The target is the uncharacterized protein aq_2172 from Aquifex aeolicus.

Target sequence: SENYVRSLEKLKEEITVRSELKGVEIQLYGEKGLEWRIQGKTLTYADNQVVINEPVIRTQDYTITSEKLYMNKKTRKGRLEGNVEIRGPNLYLRTTNAYIDLVKNISWGYNELILRKDTNVIKGRGFKIFFKPFKVQINEVESIHTTS

Starting minibinder: MTDEELLERVRLLLEKLMEEFFGVPDDPDDEWEPELDVEPVRDEEGDDPDIVLYRATYTGRSKKGRKVYVDMKARASRN

Predicted starting complex, target first:
């Protein structure tokens, strides 16, 4: 009957909506070997988009973490959302969200940030980081404090 | 859910992930030929019988010489 068919269709939809992967590990290779390693607690599908939850993104010297990573289908750039942190040798950057392009090896953002580099603590707005070769740019510097 | 259904679900999800990261090239004349292989593998770190570990490899080549290679692991639940 129609009620039985409707029940089966609802079950198939619920099974499809439950697509989730755990303990995701992704290794991206370039010409010189391994370039990026991405780990995520889960990978889920929502709003016609794949989301990596609790990502840890690593290159040789740098680690990037946030609450979520997903791709913007229009721009094909990754978006990092929630407590974004970038850590490396003598560098720590924290902001609320950011973008990453794993092909061009850059990350950038438009929001307020705190950057600790060497002995300087910098508050600013907007940044761009190149990973190969490494370079950090701050769009608007609001304060600089030097520790020693 | 059957092993075949779980594998197909994992393949579709990983295909979508790779398409979002490495979709059609900007240059329409640079034909893109991706290949995604997904297989279940032994999970030496896990012992939950409802969890299956998958390994996947994604390779892409284009007419104009662009190459992508990605190695992936992920766990999926039969439940």
């Amino acid at each position: 009957s129609e009620n039985y068919v409707r029940s089966l269709e609802k079950l198939k939809e619920e099974i499809t909506v439950r697509s989730e992967l755990k303990g995701v590990e992704i290794q991206l290779y370039g010409e010189k070997g391994l370039e990026w390693r991405i780990q995520g607690k889960t990978l889920t599908y929502a709003d016609n988009q794949v989301v990596i939850n609790e990502p840890v993104i690593r290159t040789q010297d740098y680690t990037i973490t946030s609450e979520k990573l997903y791709m913007n289908k229009k721009t094909r750039k990754g978006r990092l959302e929630g407590n974004v942190e970038i850590r490396g040798p003598n560098l720590y950057l924290r902001t609320t969200n950011a973008y990453i392009d794993l092909v061009k090896n850059i990350s950038w953002g438009y929001n307020e940030l705190i950057l600790r580099k060497d002995t300087n603590v910098i508050k600013g707005r907007g940044f761009k980081i190149f990973f190969k070769p490494f370079k950090v740019q701050i769009n608007e510097v609001e304060s600089i404090h030097t520790t020693s | 859910m059957t092993d075949e259904e779980l594998l197909e679900r994992v393949r579709l999800l990983l295909e979508k992930l790779m398409e979002e990261f490495f979709g059609v090239p900007d240059d329409p004349d640079d034909e893109w030929e991706p290949e995604l292989d997904v297989e279940p593998v032994r999970d030496e770190e896990g012992d939950d019988p409802d969890i299956v570990l998958y390994r996947a490899t994604y390779t892409g080549r284009s007419k104009k010489g662009r190459k992508v290679y990605v190695d992936m692991k992920a766990r999926a639940s039969r439940n």

Structures and outcomes alike are computed here: a prediction, not an assay, decides each comparison.

The first trial makes Y69V in the starting design, the initial template. Binder Y69, in the third strand, pairs its backbone with target Y29 and packs against that residue. The predicted binding call for Y69V is a large loss. Valine keeps both interactions, so the local contacts do not explain the drop, although binder L13 leaves target L43 and Y45. A short, branched side chain may cover the target ring less fully.

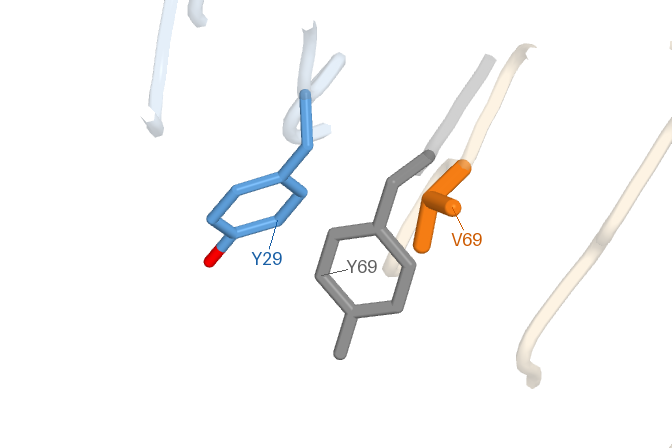
Y69V beside target Y29, with the old side chain gray, the new one orange and the target blue. In every panel, a dashed line is a polar contact in that particular model; a bond that most other predictions lack is treated as absent in the text.

The second trial combines K16D/A74F. Binder K16, in the first helix, lies on target Y45 and V50, near the like charge of target K73, while binder A74, in the third strand, touches target L21 and V24. For the modelled complex, the pair is an affinity-neutral change. Phenylalanine meets the same partners as alanine, and aspartate makes no lasting contact. Relief of repulsion may be offset by lost packing, but the two edits cannot be separated.

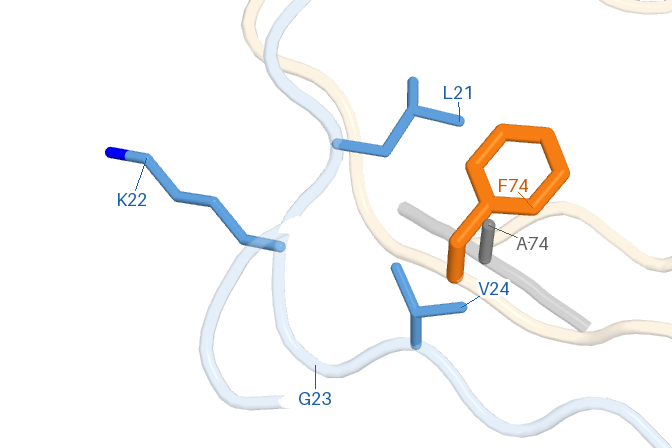
A74F with target L21, K22, G23 and V24.

The third trial, K16I, replaces the same lysine over target Y45 and V50. Of the template and the variant, the better predicted binder is the variant. Isoleucine retains both partners and brings no positive charge near target K73. Since aspartate also removes the repulsion but gives up the packing, the site probably prefers a hydrophobic side chain. K16I enters the template.

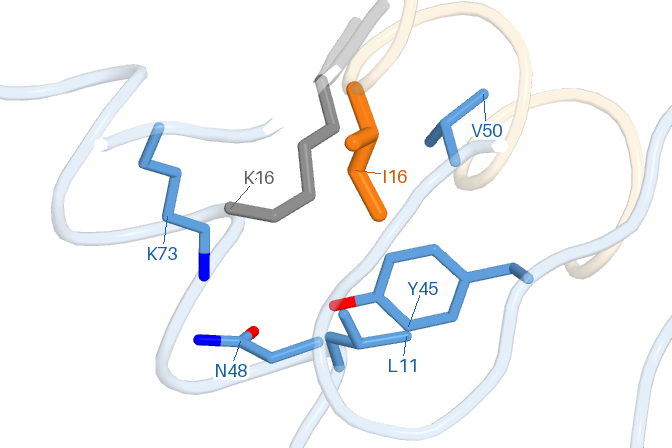
K16I among target L11, Y45, N48, V50 and K73.

The fourth trial makes G23L at a binder loop glycine that only grazes target R76. Should the binder carry G23L, its affinity is expected to hold steady. Leucine merely brushes target K74 and R76, and the pose shifts, adding helix contacts with target L11, E14 and I15 while shedding others. The new side chain appears to find no pocket, and the edit is set aside.

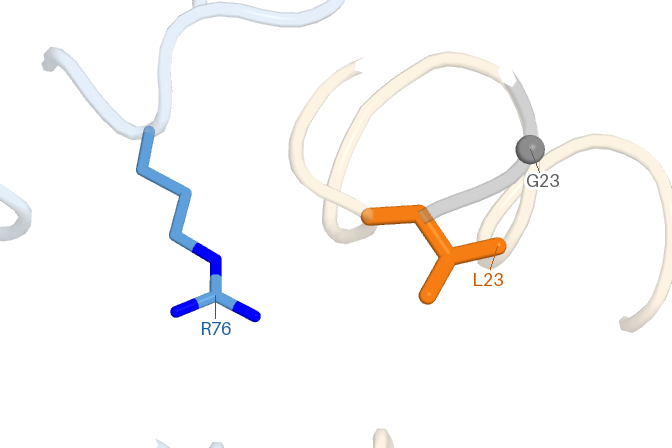
G23L near target R76, with the old binder laid onto the new pose.

The fifth trial reverses a charge with R75E. Binder R75, in the third strand, rests against target K22 and shares a backbone hydrogen bond with it. The variant is predicted to perform worse than the template. The binder adopts a different pose, in which E75 forms salt bridges with target R18 and K22 but no longer pairs with the K22 backbone. Complementary charges, it seems, do not make up for the original strand pairing.

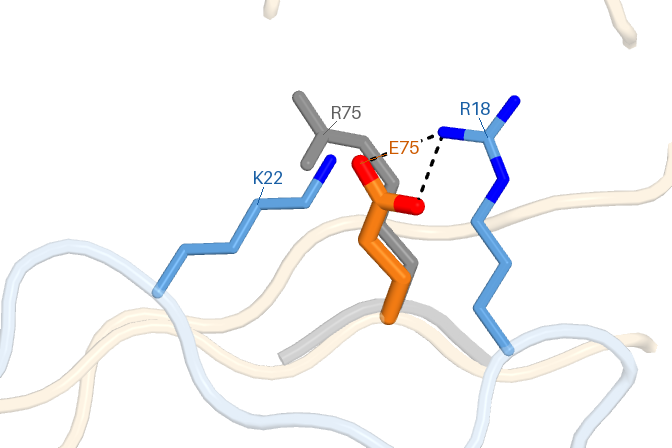
R75E with target R18 and K22, the old binder superposed on the new pose.

The sixth trial introduces L17V/G23L/Y69R. In the template, helix residue L17 packs against target L43, G23 skims target R76, and Y69 pairs with target Y29. Given these edits, the model expects essentially unaltered binding. In a shifted pose, V17 touches target L43 and V50, L23 scarcely reaches target K74, and R69 preserves both interactions of the tyrosine. Arginine may be long enough to cover the ring better than valine does. The template is retained.

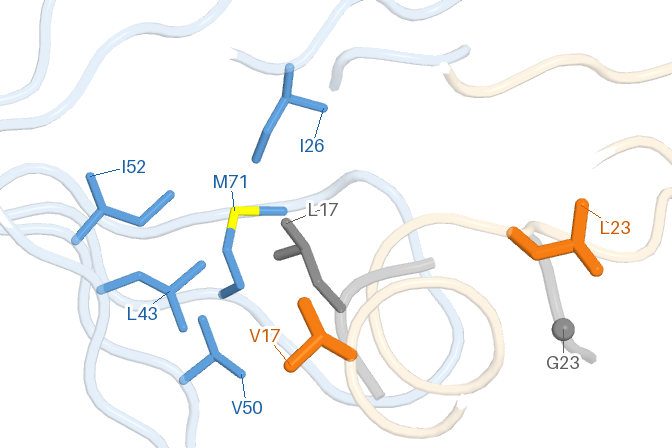
L17V and G23L, shown with target I26, L43, V50, I52 and M71.

The seventh trial makes M72H, replacing a third-strand methionine that lies against target I26. The computed call for this edit is a large loss of binding. Histidine contacts target L21 instead, and the binder sits differently on the target. A rigid, polar ring is probably a poor substitute for a flexible, nonpolar chain on this aliphatic surface.

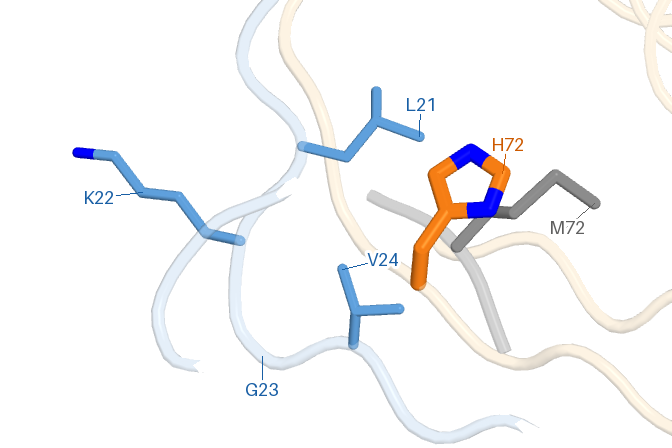
M72H with target L21, K22, G23 and V24, the old binder laid onto the new pose.

The eighth trial tests G23L/Y69R, changing the glycine near target R76 and the tyrosine on target Y29. In the predicted complex, this variant is neutral for affinity. The pose shifts again, with L23 at the margin of the interface and R69 keeping the backbone bond and packing. Because G23L alone is also neutral, arginine appears to be an adequate replacement for tyrosine. The template still carries only K16I.

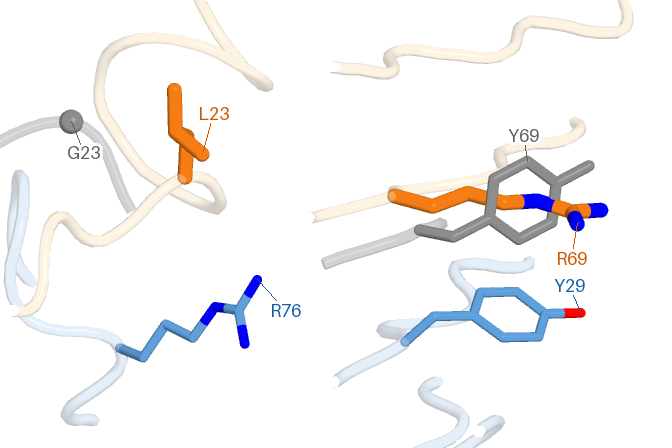
Y69R and G23L with target Y29 and R76.

The ninth trial makes E20A/Y69R. Binder E20, in the first helix, contacts target M71 and K73, though its salt bridge to the latter is absent from this template; Y69 lies on target Y29. Between template and variant, the prediction favors the variant. A20 keeps target M71, R69 keeps target Y29, and binder R9, V10 and L13 gain packing on target I15, L21 and L43, respectively. A small, helix-favoring alanine may let the helix settle better, although neither edit is tested alone. Both join the template.

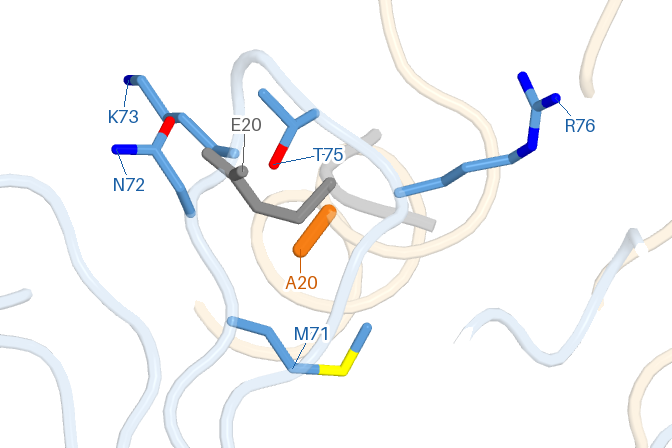
E20A with target M71, N72, K73, T75 and R76.

The tenth trial applies G23L to this template, where the glycine has no consistent target contact. With the leucine in place, predicted affinity stays about level. L23 now packs against target T75 and R76 and makes a backbone hydrogen bond to R76, but binder L13 loses target Y45 and binder F21 loses target L28. Gains and losses plausibly cancel, and the edit is not kept.

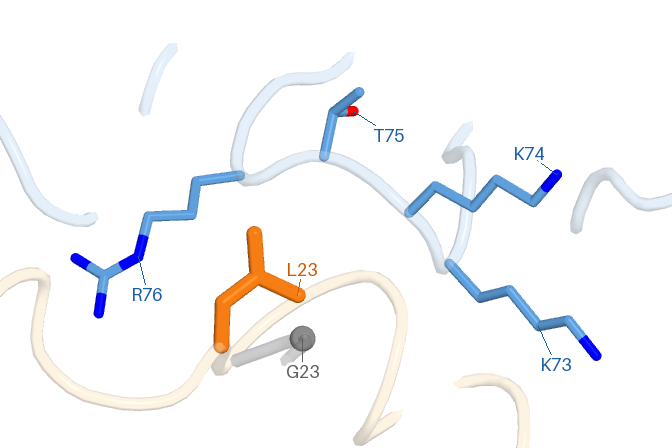
G23L beside target K73, K74, T75 and R76.

The eleventh trial, G23E/R69S, alters the same free glycine and the arginine lying on target Y29. Against the target, the variant is computed to perform worse than the template. E23 reaches target R76, while S69 keeps the backbone bond but no longer packs on Y29. The loss cannot be assigned to one edit, yet it fits a preference at position 69 for long side chains, tyrosine or arginine, over valine or serine.

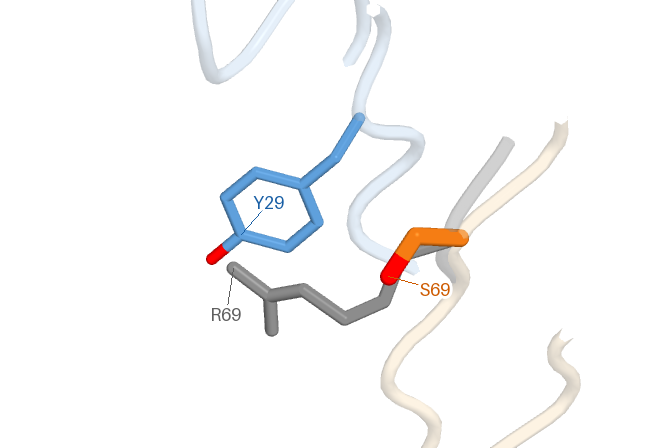
R69S beside target Y29.

The twelfth trial makes L17V/F22P. Here binder L17 rests on target V50, and loop residue F22 lightly touches target L28. Given this pair, the model expects diminished binding. V17 adds target L43, and P22 packs against target L28, L102 and V103, but binder V10, L13 and A20 lose target L21, Y45 and M71, respectively. Proline restricts the backbone and may reshape the loop at the helix's expense, though valine could share responsibility.

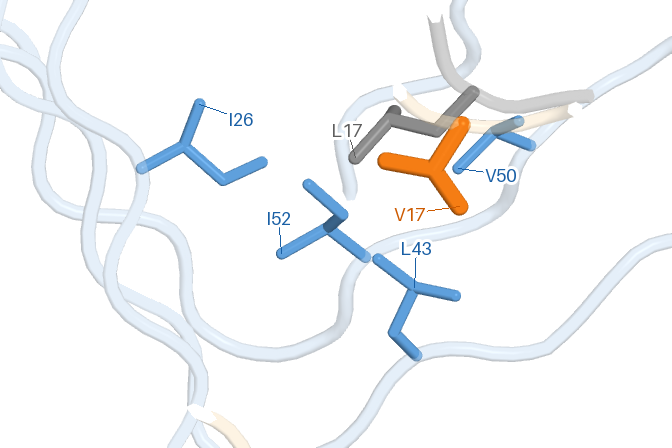
L17V among target I26, L43, V50 and I52.

The thirteenth trial makes L17V/F22P/G23L in the unchanged template, replacing the leucine on target V50, the phenylalanine near target L28 and the unengaged glycine. The predicted binding call is a slight gain. V17 contacts target L43, Y45 and V50, P22 is left with only glancing contacts, and L23 settles among target L28, Y29, E35, W36, L102 and V103. Only G23L distinguishes this variant from the preceding one, so the leucine helps here despite being neutral alone. The likeliest reading is that proline redirects the loop and delivers leucine to a largely hydrophobic pocket. All three edits are carried forward.

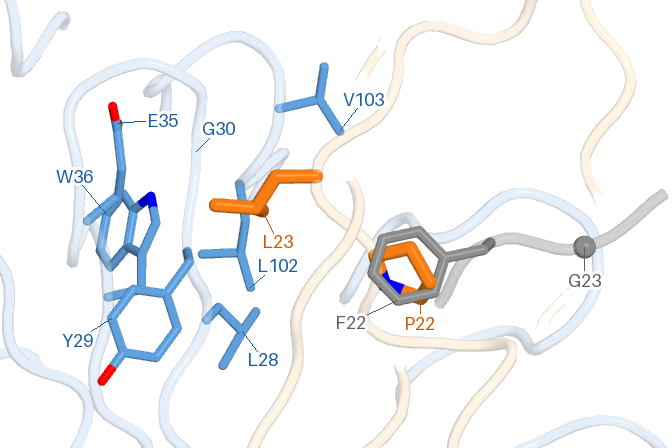
G23L and F22P with target L28, Y29, G30, E35, W36, L102 and V103, the old binder laid onto the new pose.

The fourteenth trial makes P34F in the binder's first strand, where proline has no stable contact with the target. For the modelled complex, P34F is an affinity-enhancing change. Phenylalanine only grazes target R76, which hardly explains the result. Elsewhere, binder L23 trades target Y29 for G30, binder V24 packs against target R76, and binder R66 meets target E31, so the effect may be indirect, acting through the binder's own conformation. The edit is kept.

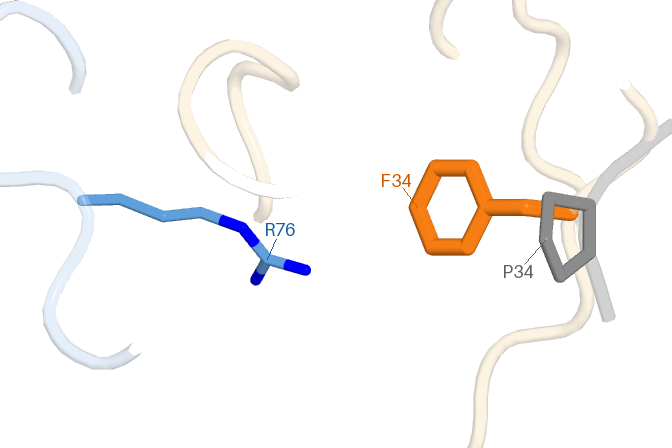
P34F near target R76.

The best design overall carries K16I/L17V/E20A/F22P/G23L/P34F/Y69R. Its interface is confidently modelled, and it is predicted to bind far better than the starting design.

Final sequence: MTDEELLERVRLLLEIVMEAFPLVPDDPDDEWEFELDVEPVRDEEGDDPDIVLYRATYTGRSKKGRKVRVDMKARASRN

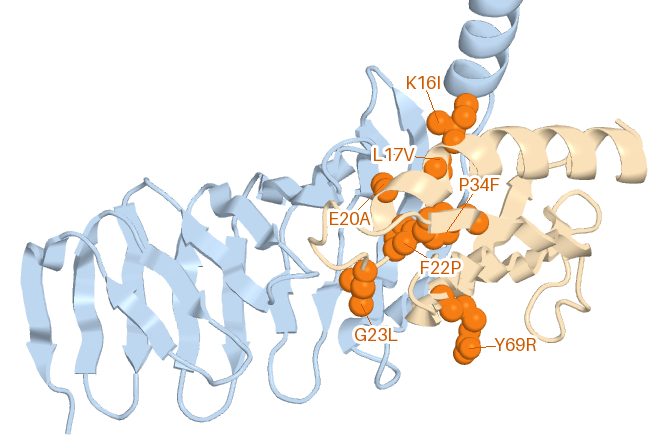
The whole final complex, with the target pale blue, the binder pale orange and the side chains that differ from the start as orange spheres.

The predictions favor a binder that pairs a strand with the target and covers the neighboring hydrophobic surface with a helix and loop. Binder positions 69, 71, 73 and 75 make backbone hydrogen bonds with target Y29, Q27, E25 and K22, respectively. Along this strand, the preferred side chains are a long one at 69, a flexible nonpolar one at 72 for target V24 and I26, and arginine over glutamate at 75; alanine suffices at 74.

On the helix, the favored design places hydrophobic residues at 13, 16 and 17 against target L21, L43, Y45 and V50, with alanine at 20. Binder F21 sits among target I26, L28, I38, V50, I52 and M71, and binder E19 and R66 add salt bridges to target K73 and E31. Leucine at 23 reaches the pocket at target W36 only alongside L17V/F22P, and phenylalanine is preferred to proline at 34. The predictions argue against short side chains at 69, histidine at 72, lysine at 16 beside target K73, and L17V/F22P without the accompanying leucine.